Student: How does a small helical binder grip a surface where exposed phenylalanines, a methionine and alanines lie among lysines and glutamates? It has to cover the oily groups while keeping the charges in water or paired.

The target is small ribosomal subunit protein uS7 from Chloroherpeton thalassium: MRRKAASKRLTLTDQRFNDEIIYRLINAVMIDGKKSVATKVVYDAMDIVGEKSEESALDVFHKAMTNISPVVEVRGKRVGGATYQIPMEVRAERRVALALRWLKKYSESRSGKSMATRLAAEILDASNSQGSAVKKREEVHKMAEANKAFSHFRF

The starting minibinder, 65 residues long, is: SIKEMKAMVREMMKAASKLARALSDELFAGGSNEKLLETLERVAEEFKALKRIQEILDEIEEEQQ

Backbone model:
Amino acid sequence: MRRKAASKRLTLTDQRFNDEIIYRLINAVMIDGKKSVATKVVYDAMDIVGEKSEESALDVFHKAMTNISPVVEVRGKRVGGATYQIPMEVRAERRVALALRWLKKYSESRSGKSMATRLAAEILDASNSQGSAVKKREEVHKMAEANKAFSHFRF
Amino acid sequence: SIKEMKAMVREMMKAASKLARALSDELFAGGSNEKLLETLERVAEEFKALKRIQEILDEIEEEQQ
């Protein structure tokens, strides 16, 4: 008899917040397999976020992730030898993946001394619907809106 | 003729769609580019205008039956 076939799915979380998305952020920030370095960067960033907000650092982080997560994007579809850019709803797993990718990318692009400082600043800005990662979300949404015009055009 | 005008409009719509695809691909592959995004938005508006012209030409052709 299989006791584990209907049991819980493995959910990988970080050790401090017990949060799946923080765990995934640590992995996204990690360079050359150096998980302990990436963990310190993320936790230092969360400490900064908590110092600068009246809300818990984790609540601010999830608000930031929601504000960065796209709901629509363009997807290429090949029809008769041509590729059309079709607006489509973004699946939930991909929303998180894109948000983490943009959070990392635009944190790395900020000025500042440490990655922890830059990541915290981007998280705080995003929690207030500001910052470059949120701007990327808006750009992706504008691309989808513009491409709506071509939705029924087959050539 | 109405048929010739419809053909011209359709070719312009094809060109606009092709340009929009190229702009979208460039924005996807590269980083943010505000000028390219603005251009994409302009091309989309031009396509909408062409679609309205196409609808008018269809109506004119229908009335000529």

Tutor: Its first two helices lie against the target's last helix and the tail carrying F153 and F155. All the structures and binding effects here are model predictions, so experiments might tell a different story.

Student: The first step is A44M. In the binder's second helix, A44 touches the target's A146 and F150. What happens?

Tutor: The predicted effect is strongly negative. No reliable bound arrangement emerges, so there are no new contacts to read. Methionine may be too long for the gap in this version of the interface.

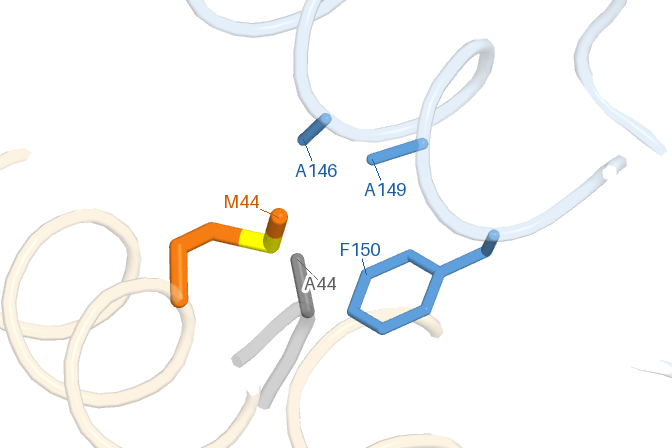
A44M beside target A146, A149 and F150, with the old side chain gray, the new one orange and the target's residues blue. Here and below, any dashes link polar atoms that lie close in one sampled model; the description keeps to bonds found in a majority of the models.

Student: What about S17V, in the first helix, where serine lies against the target's F150 and F153?

Tutor: It ranks higher and becomes the working design. Valine keeps those neighbours and reaches F155. The binder's K18 also meets F155, while its R10 touches F153 and hydrogen-bonds to the backbone of R154. A nonpolar side chain probably suits these aromatic rings better than a hydroxyl does.

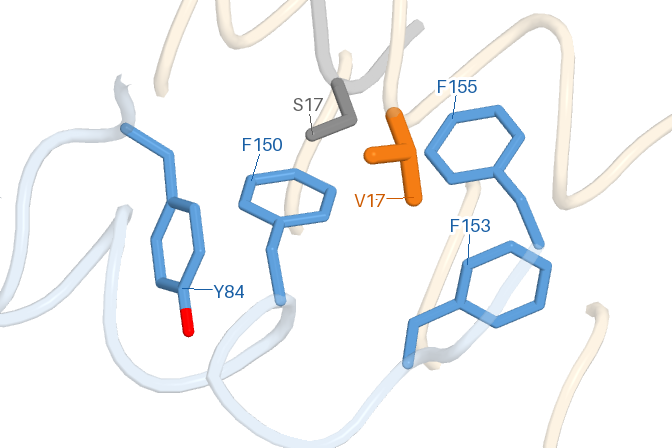
S17V with target Y84, F150, F153 and F155.

Student: Next is A44Y, replacing the alanine next to target A146 and F150.

Tutor: Predicted binding is greatly reduced, and the binder has no trustworthy placement. Perhaps the ring cannot be accommodated with the helices seated as they currently are.

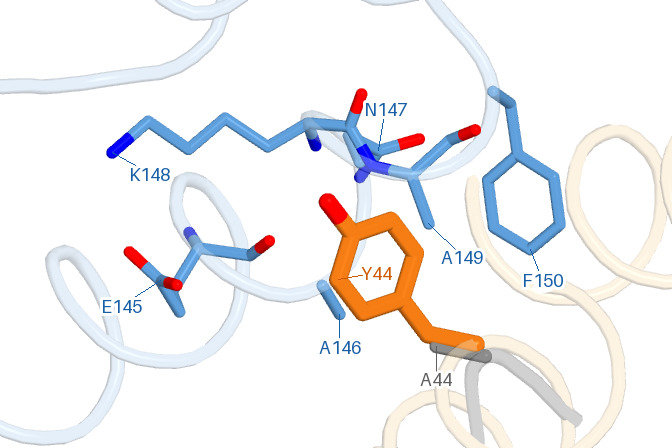
A44Y laid onto the earlier design's pose, near target E145, A146, A149 and F150.

Student: And A44L, putting a branched aliphatic group by the same A146 and F150?

Tutor: That ranks far lower too, again without a dependable complex. The shared problem in this design seems to be bulk, so A44 stays.

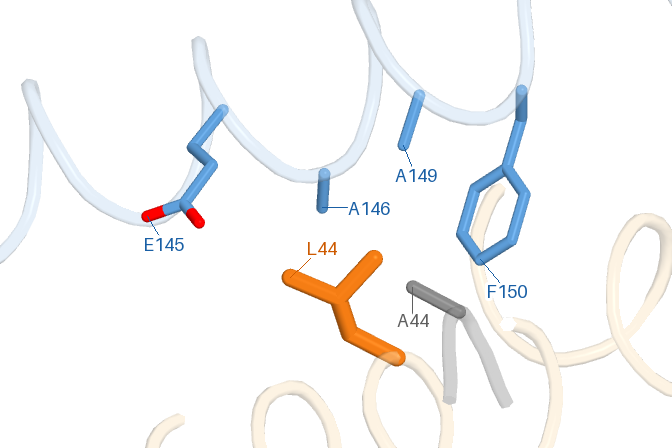
A44L with target E145, A146, A149 and F150.

Student: V17 touches the target's F150, F153 and F155. How does V17I fare?

Tutor: The predicted effect is negative. Isoleucine reaches the same rings, but the binder's R10 loses its hold on F153 and the R154 backbone, and its K14 leaves F153. The extra carbon may nudge the tail away. Valine appears to be the closer fit, and it remains.

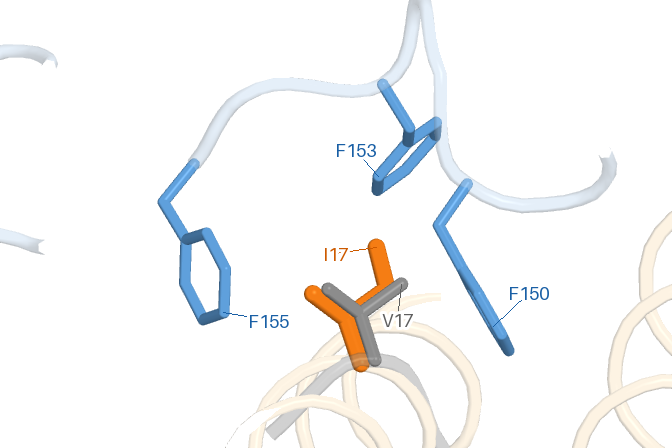
V17I among target F150, F153 and F155.

Student: Now K14I+E41M+A44Y. K14 lies along target F153 and F155, E41 against K142, and A44 against A146 and F150.

Tutor: Together they rank much lower, with no credible pose. A44Y alone has the same effect on this working design, so we learn little about the other two changes.

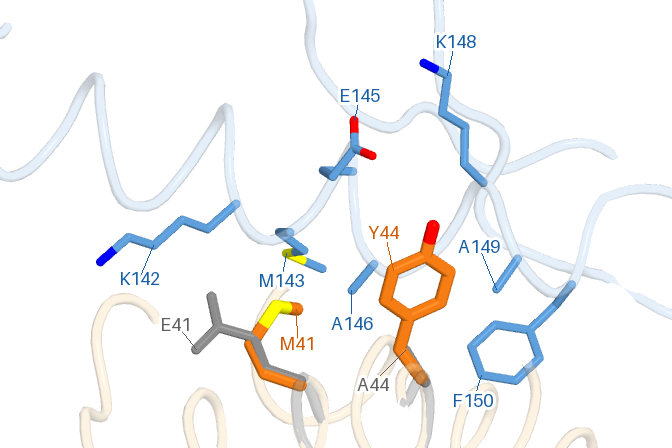
A44Y and E41M laid onto the earlier design's pose, near target K142, E145, A146 and F150.

Student: Then A20G+S24T+E38S. A20 touches target F150, S24 touches Q85 and hydrogen-bonds to N147, and E38 has no lasting target contact.

Tutor: Predicted binding is improved, and all three enter the working design. T24 keeps the serine's interactions and also nestles against N147, plausibly through its added methyl. G20 only grazes F150, and S38 still has no steady partner. The binder's A44 loses contact with F150, which hints at a shift in seating. No single change can be given the credit.

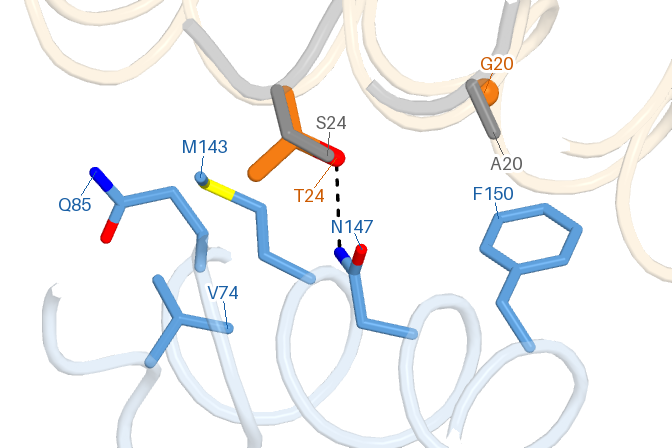
S24T and A20G with target V74, Q85, M143, N147 and F150.

Student: In the second helix, F47 rests on the target's A149, F150 and F153. What does F47H do?

Tutor: It ranks far lower. Histidine retains only F150, and although the binder's L40 and V43 now touch that ring too, they do not compensate. A smaller, more polar ring probably covers this oily patch poorly.

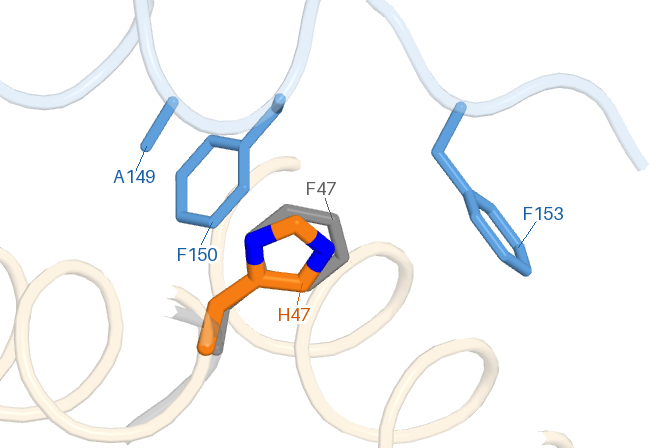
F47H with target A149, F150 and F153.

Student: What about G20P, where the glycine just brushes target F150?

Tutor: The predicted effect is severely negative, leaving no convincing complex. Proline lacks the backbone NH that a helix needs, so it likely distorts the segment carrying the binder's V17 and T24.

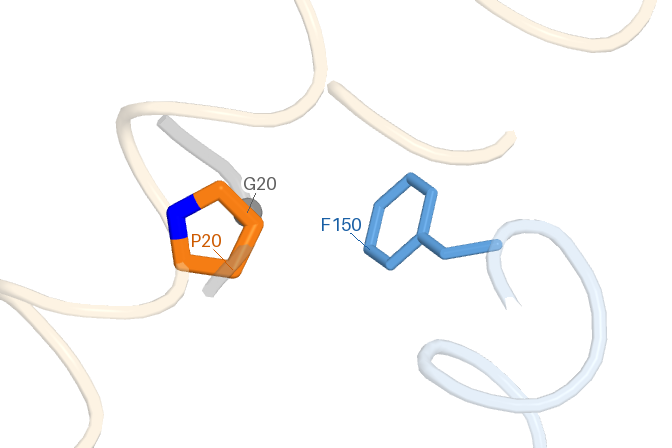
G20P laid onto the earlier design's pose, beside target F150.

Student: F47R next, again replacing the ring that meets target A149, F150 and F153.

Tutor: Predicted binding is sharply reduced, and the pose becomes uncertain. Arginine would bring a charge into a nonpolar cluster. Along with the histidine result, that suggests this position needs a large hydrophobic side chain. F47 stays.

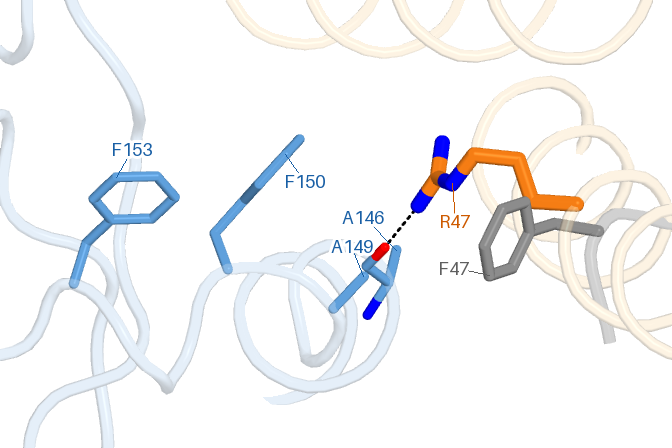
F47R with target A146, A149, F150 and F153.

Student: Toward the end of the first helix, L27 touches target M143. How about L27M?

Tutor: Predicted binding is essentially unchanged. Methionine also meets M143, and the binder's F28 settles against V74 and M143 without evident benefit. Either hydrophobic residue seems adequate, and the working design keeps leucine.

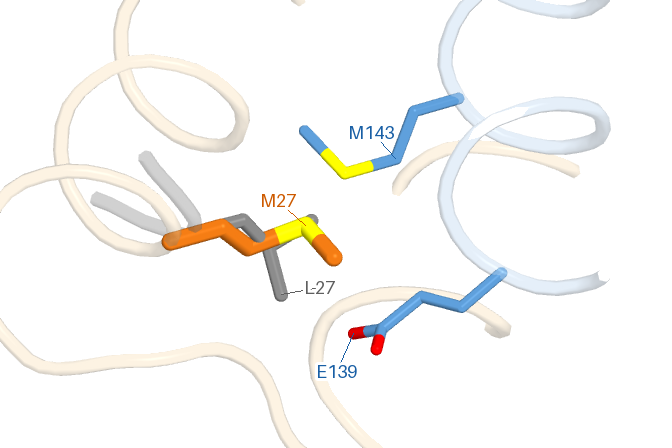
L27M with target E139 and M143.

Student: A44 now touches only A146 on the target. What follows from A44G?

Tutor: It ranks lower. Glycine loses A146 and barely reaches A149 and F150, while the binder's F28 gains M143 and its V43 gains F150. Removing the methyl probably leaves a gap, and glycine also tends to loosen a helix.

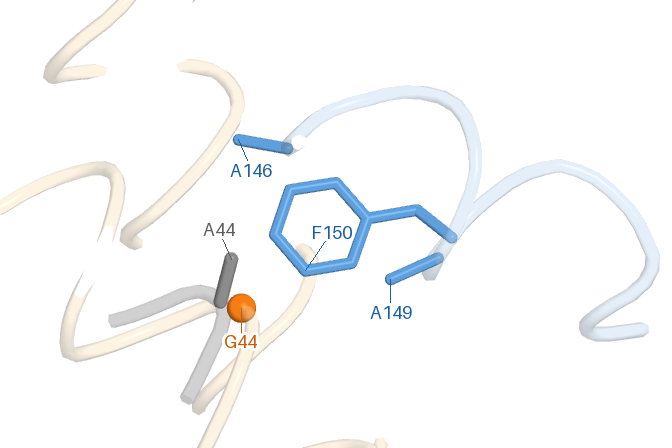
A44G with target A146, A149 and F150.

Student: A turn earlier, L40 lies on the target's M143 and A146. What does L40I give?

Tutor: The predicted effect is negative. Isoleucine keeps M143 but loses A146, and the binder's T24 no longer nestles against N147. New contacts, from the binder's F28 to V74 and from V43 and A44 to F150, don't offset that. Branching nearer the backbone may be an awkward shape here.

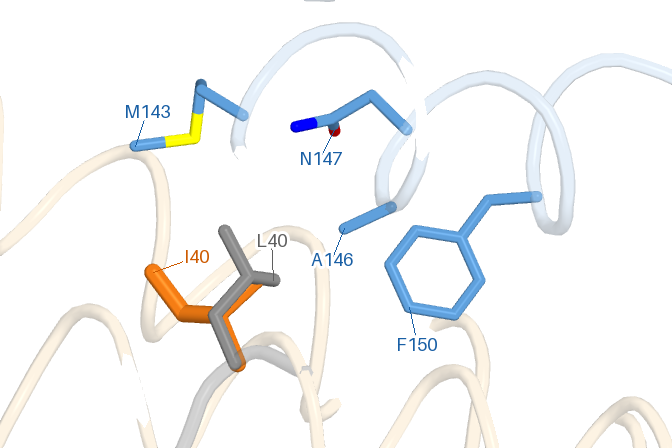
L40I with target M143, A146, N147 and F150.

Student: And L40M, replacing the same leucine over M143 and A146?

Tutor: Predicted binding is reduced. Methionine keeps both partners, and the binder's F28 gains M143, so the contacts don't explain the drop. Leucine's particular shape may fit better than either alternative, and it stays.

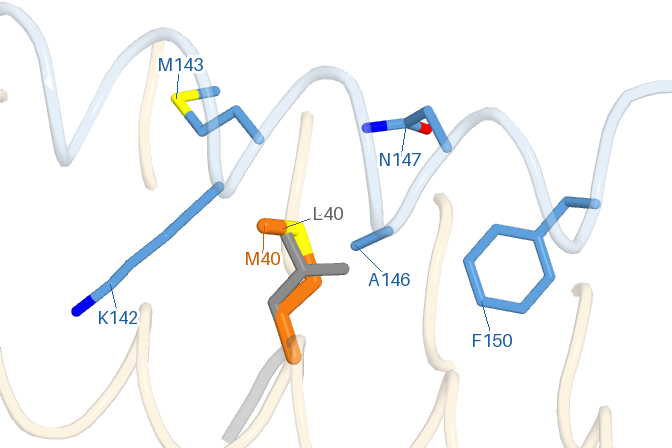
L40M with target K142, M143, A146, N147 and F150.

Student: The binder's F28 makes only glancing contact with target V74, Q85 and M143. What about F28L?

Tutor: This ranks higher and joins the working design. Leucine sits firmly against all of them, bridging the target's strands and its helix. The smaller side chain probably enters a corner that a rigid ring only skims.

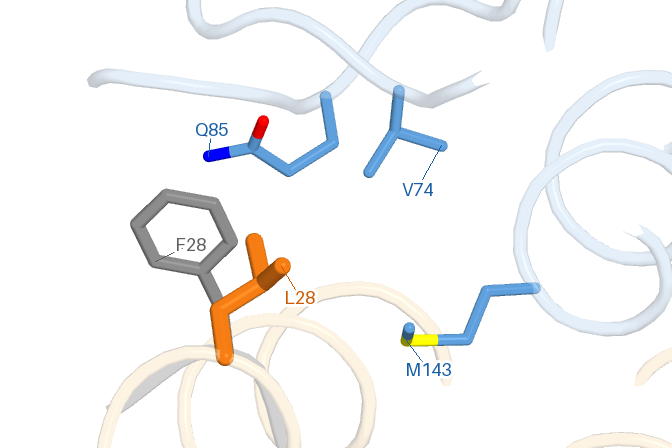
F28L with target V74, Q85 and M143.

Student: E41R reverses a charge, and the glutamate lies against target K142. What is the result?

Tutor: The predicted effect is about neutral. Arginine still touches K142, despite bringing like charges close together. Flexible, probably water-exposed side chains may soften the repulsion. E41 is retained.

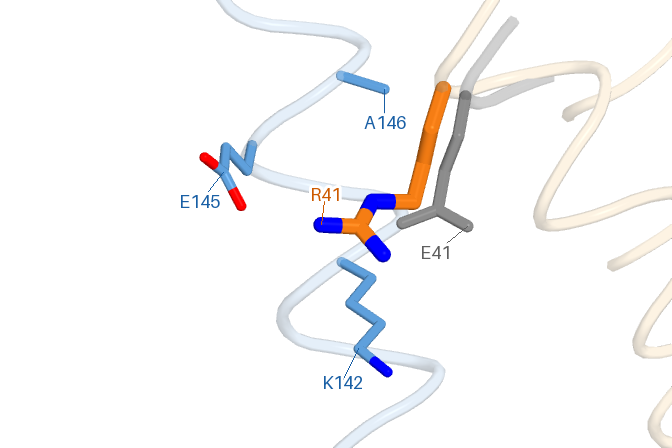
E41R with target K142, E145 and A146.

Student: Now A44Y on the current working design, where the alanine touches target A146.

Tutor: This time the predicted effect is positive, and the change is kept. Tyrosine lies across E145, A146 and A149 and hydrogen-bonds to E145. The binder's E41 forms a salt bridge with K142 and its R10 gains contact with F153, though its K48 leaves A149. The ring can cover the small alanines while the hydroxyl serves their charged neighbour.

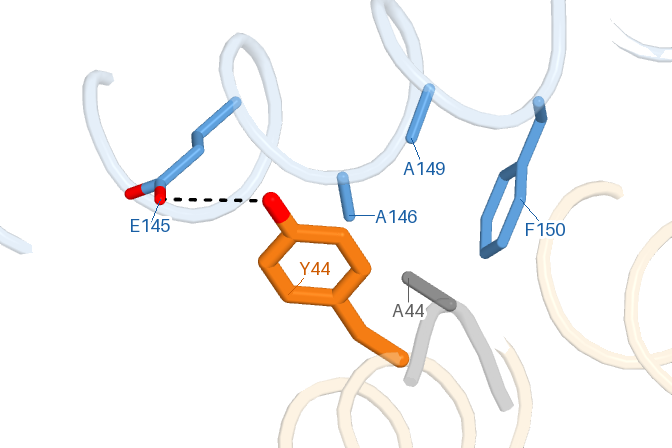
A44Y with target E145, A146, A149 and F150.

Student: Why does the same change give opposite outcomes?

Tutor: The surrounding binder differs, now carrying A20G+S24T+E38S and F28L. Position 44 loses its F150 contact with that triple change, so a reseated helix may give tyrosine room. That is an inference: we can't tell which change matters, or whether methionine and leucine would now fit too.

Student: Which design is best overall?

Tutor: This last one, S17V+A20G+S24T+F28L+E38S+A44Y, which ranks far higher than the start and has a confidently predicted interface: SIKEMKAMVREMMKAAVKLGRALTDELLAGGSNEKLLSTLERVYEEFKALKRIQEILDEIEEEQQ

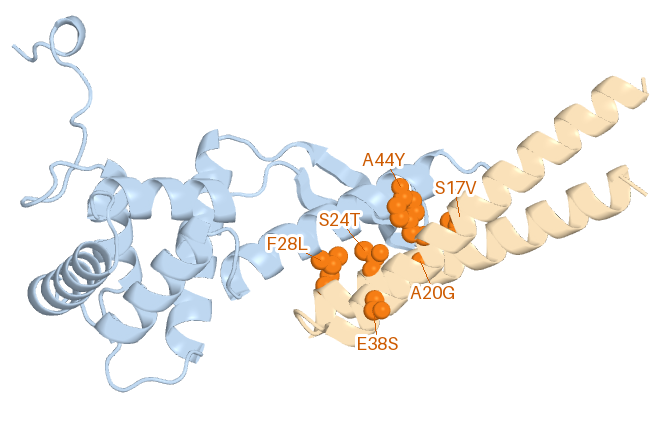
The whole final complex, with the target pale blue, the binder pale orange and the side chains that differ from the start as orange spheres.

Student: So what does this target want from a binder?

Tutor: The predictions favor nonpolar groups of carefully matched size. Around the target's F150, F153 and F155, that means a compact valine at binder position 17 and phenylalanine at 47, with R10, M13, K14 and K18 lining the tail. Around the target's M143, they favor leucine at 28 and 40, and either leucine or methionine at 27.

Polar partners border that core. The binder's T24 hydrogen-bonds to N147 and S32 to E139, while E34 pairs with K135 and E41 with K142, although the charge at 41 seems to matter little in the one comparison available. Tyrosine at 44 is favored for reaching the target's E145, but only with the other changes in place.

The predictions argue against proline at 20, histidine or arginine at 47, serine or isoleucine at 17, isoleucine or methionine at 40, phenylalanine at 28, and glycine at 44. They also disfavor bulk at 44 unless the rest of the binder can accommodate it.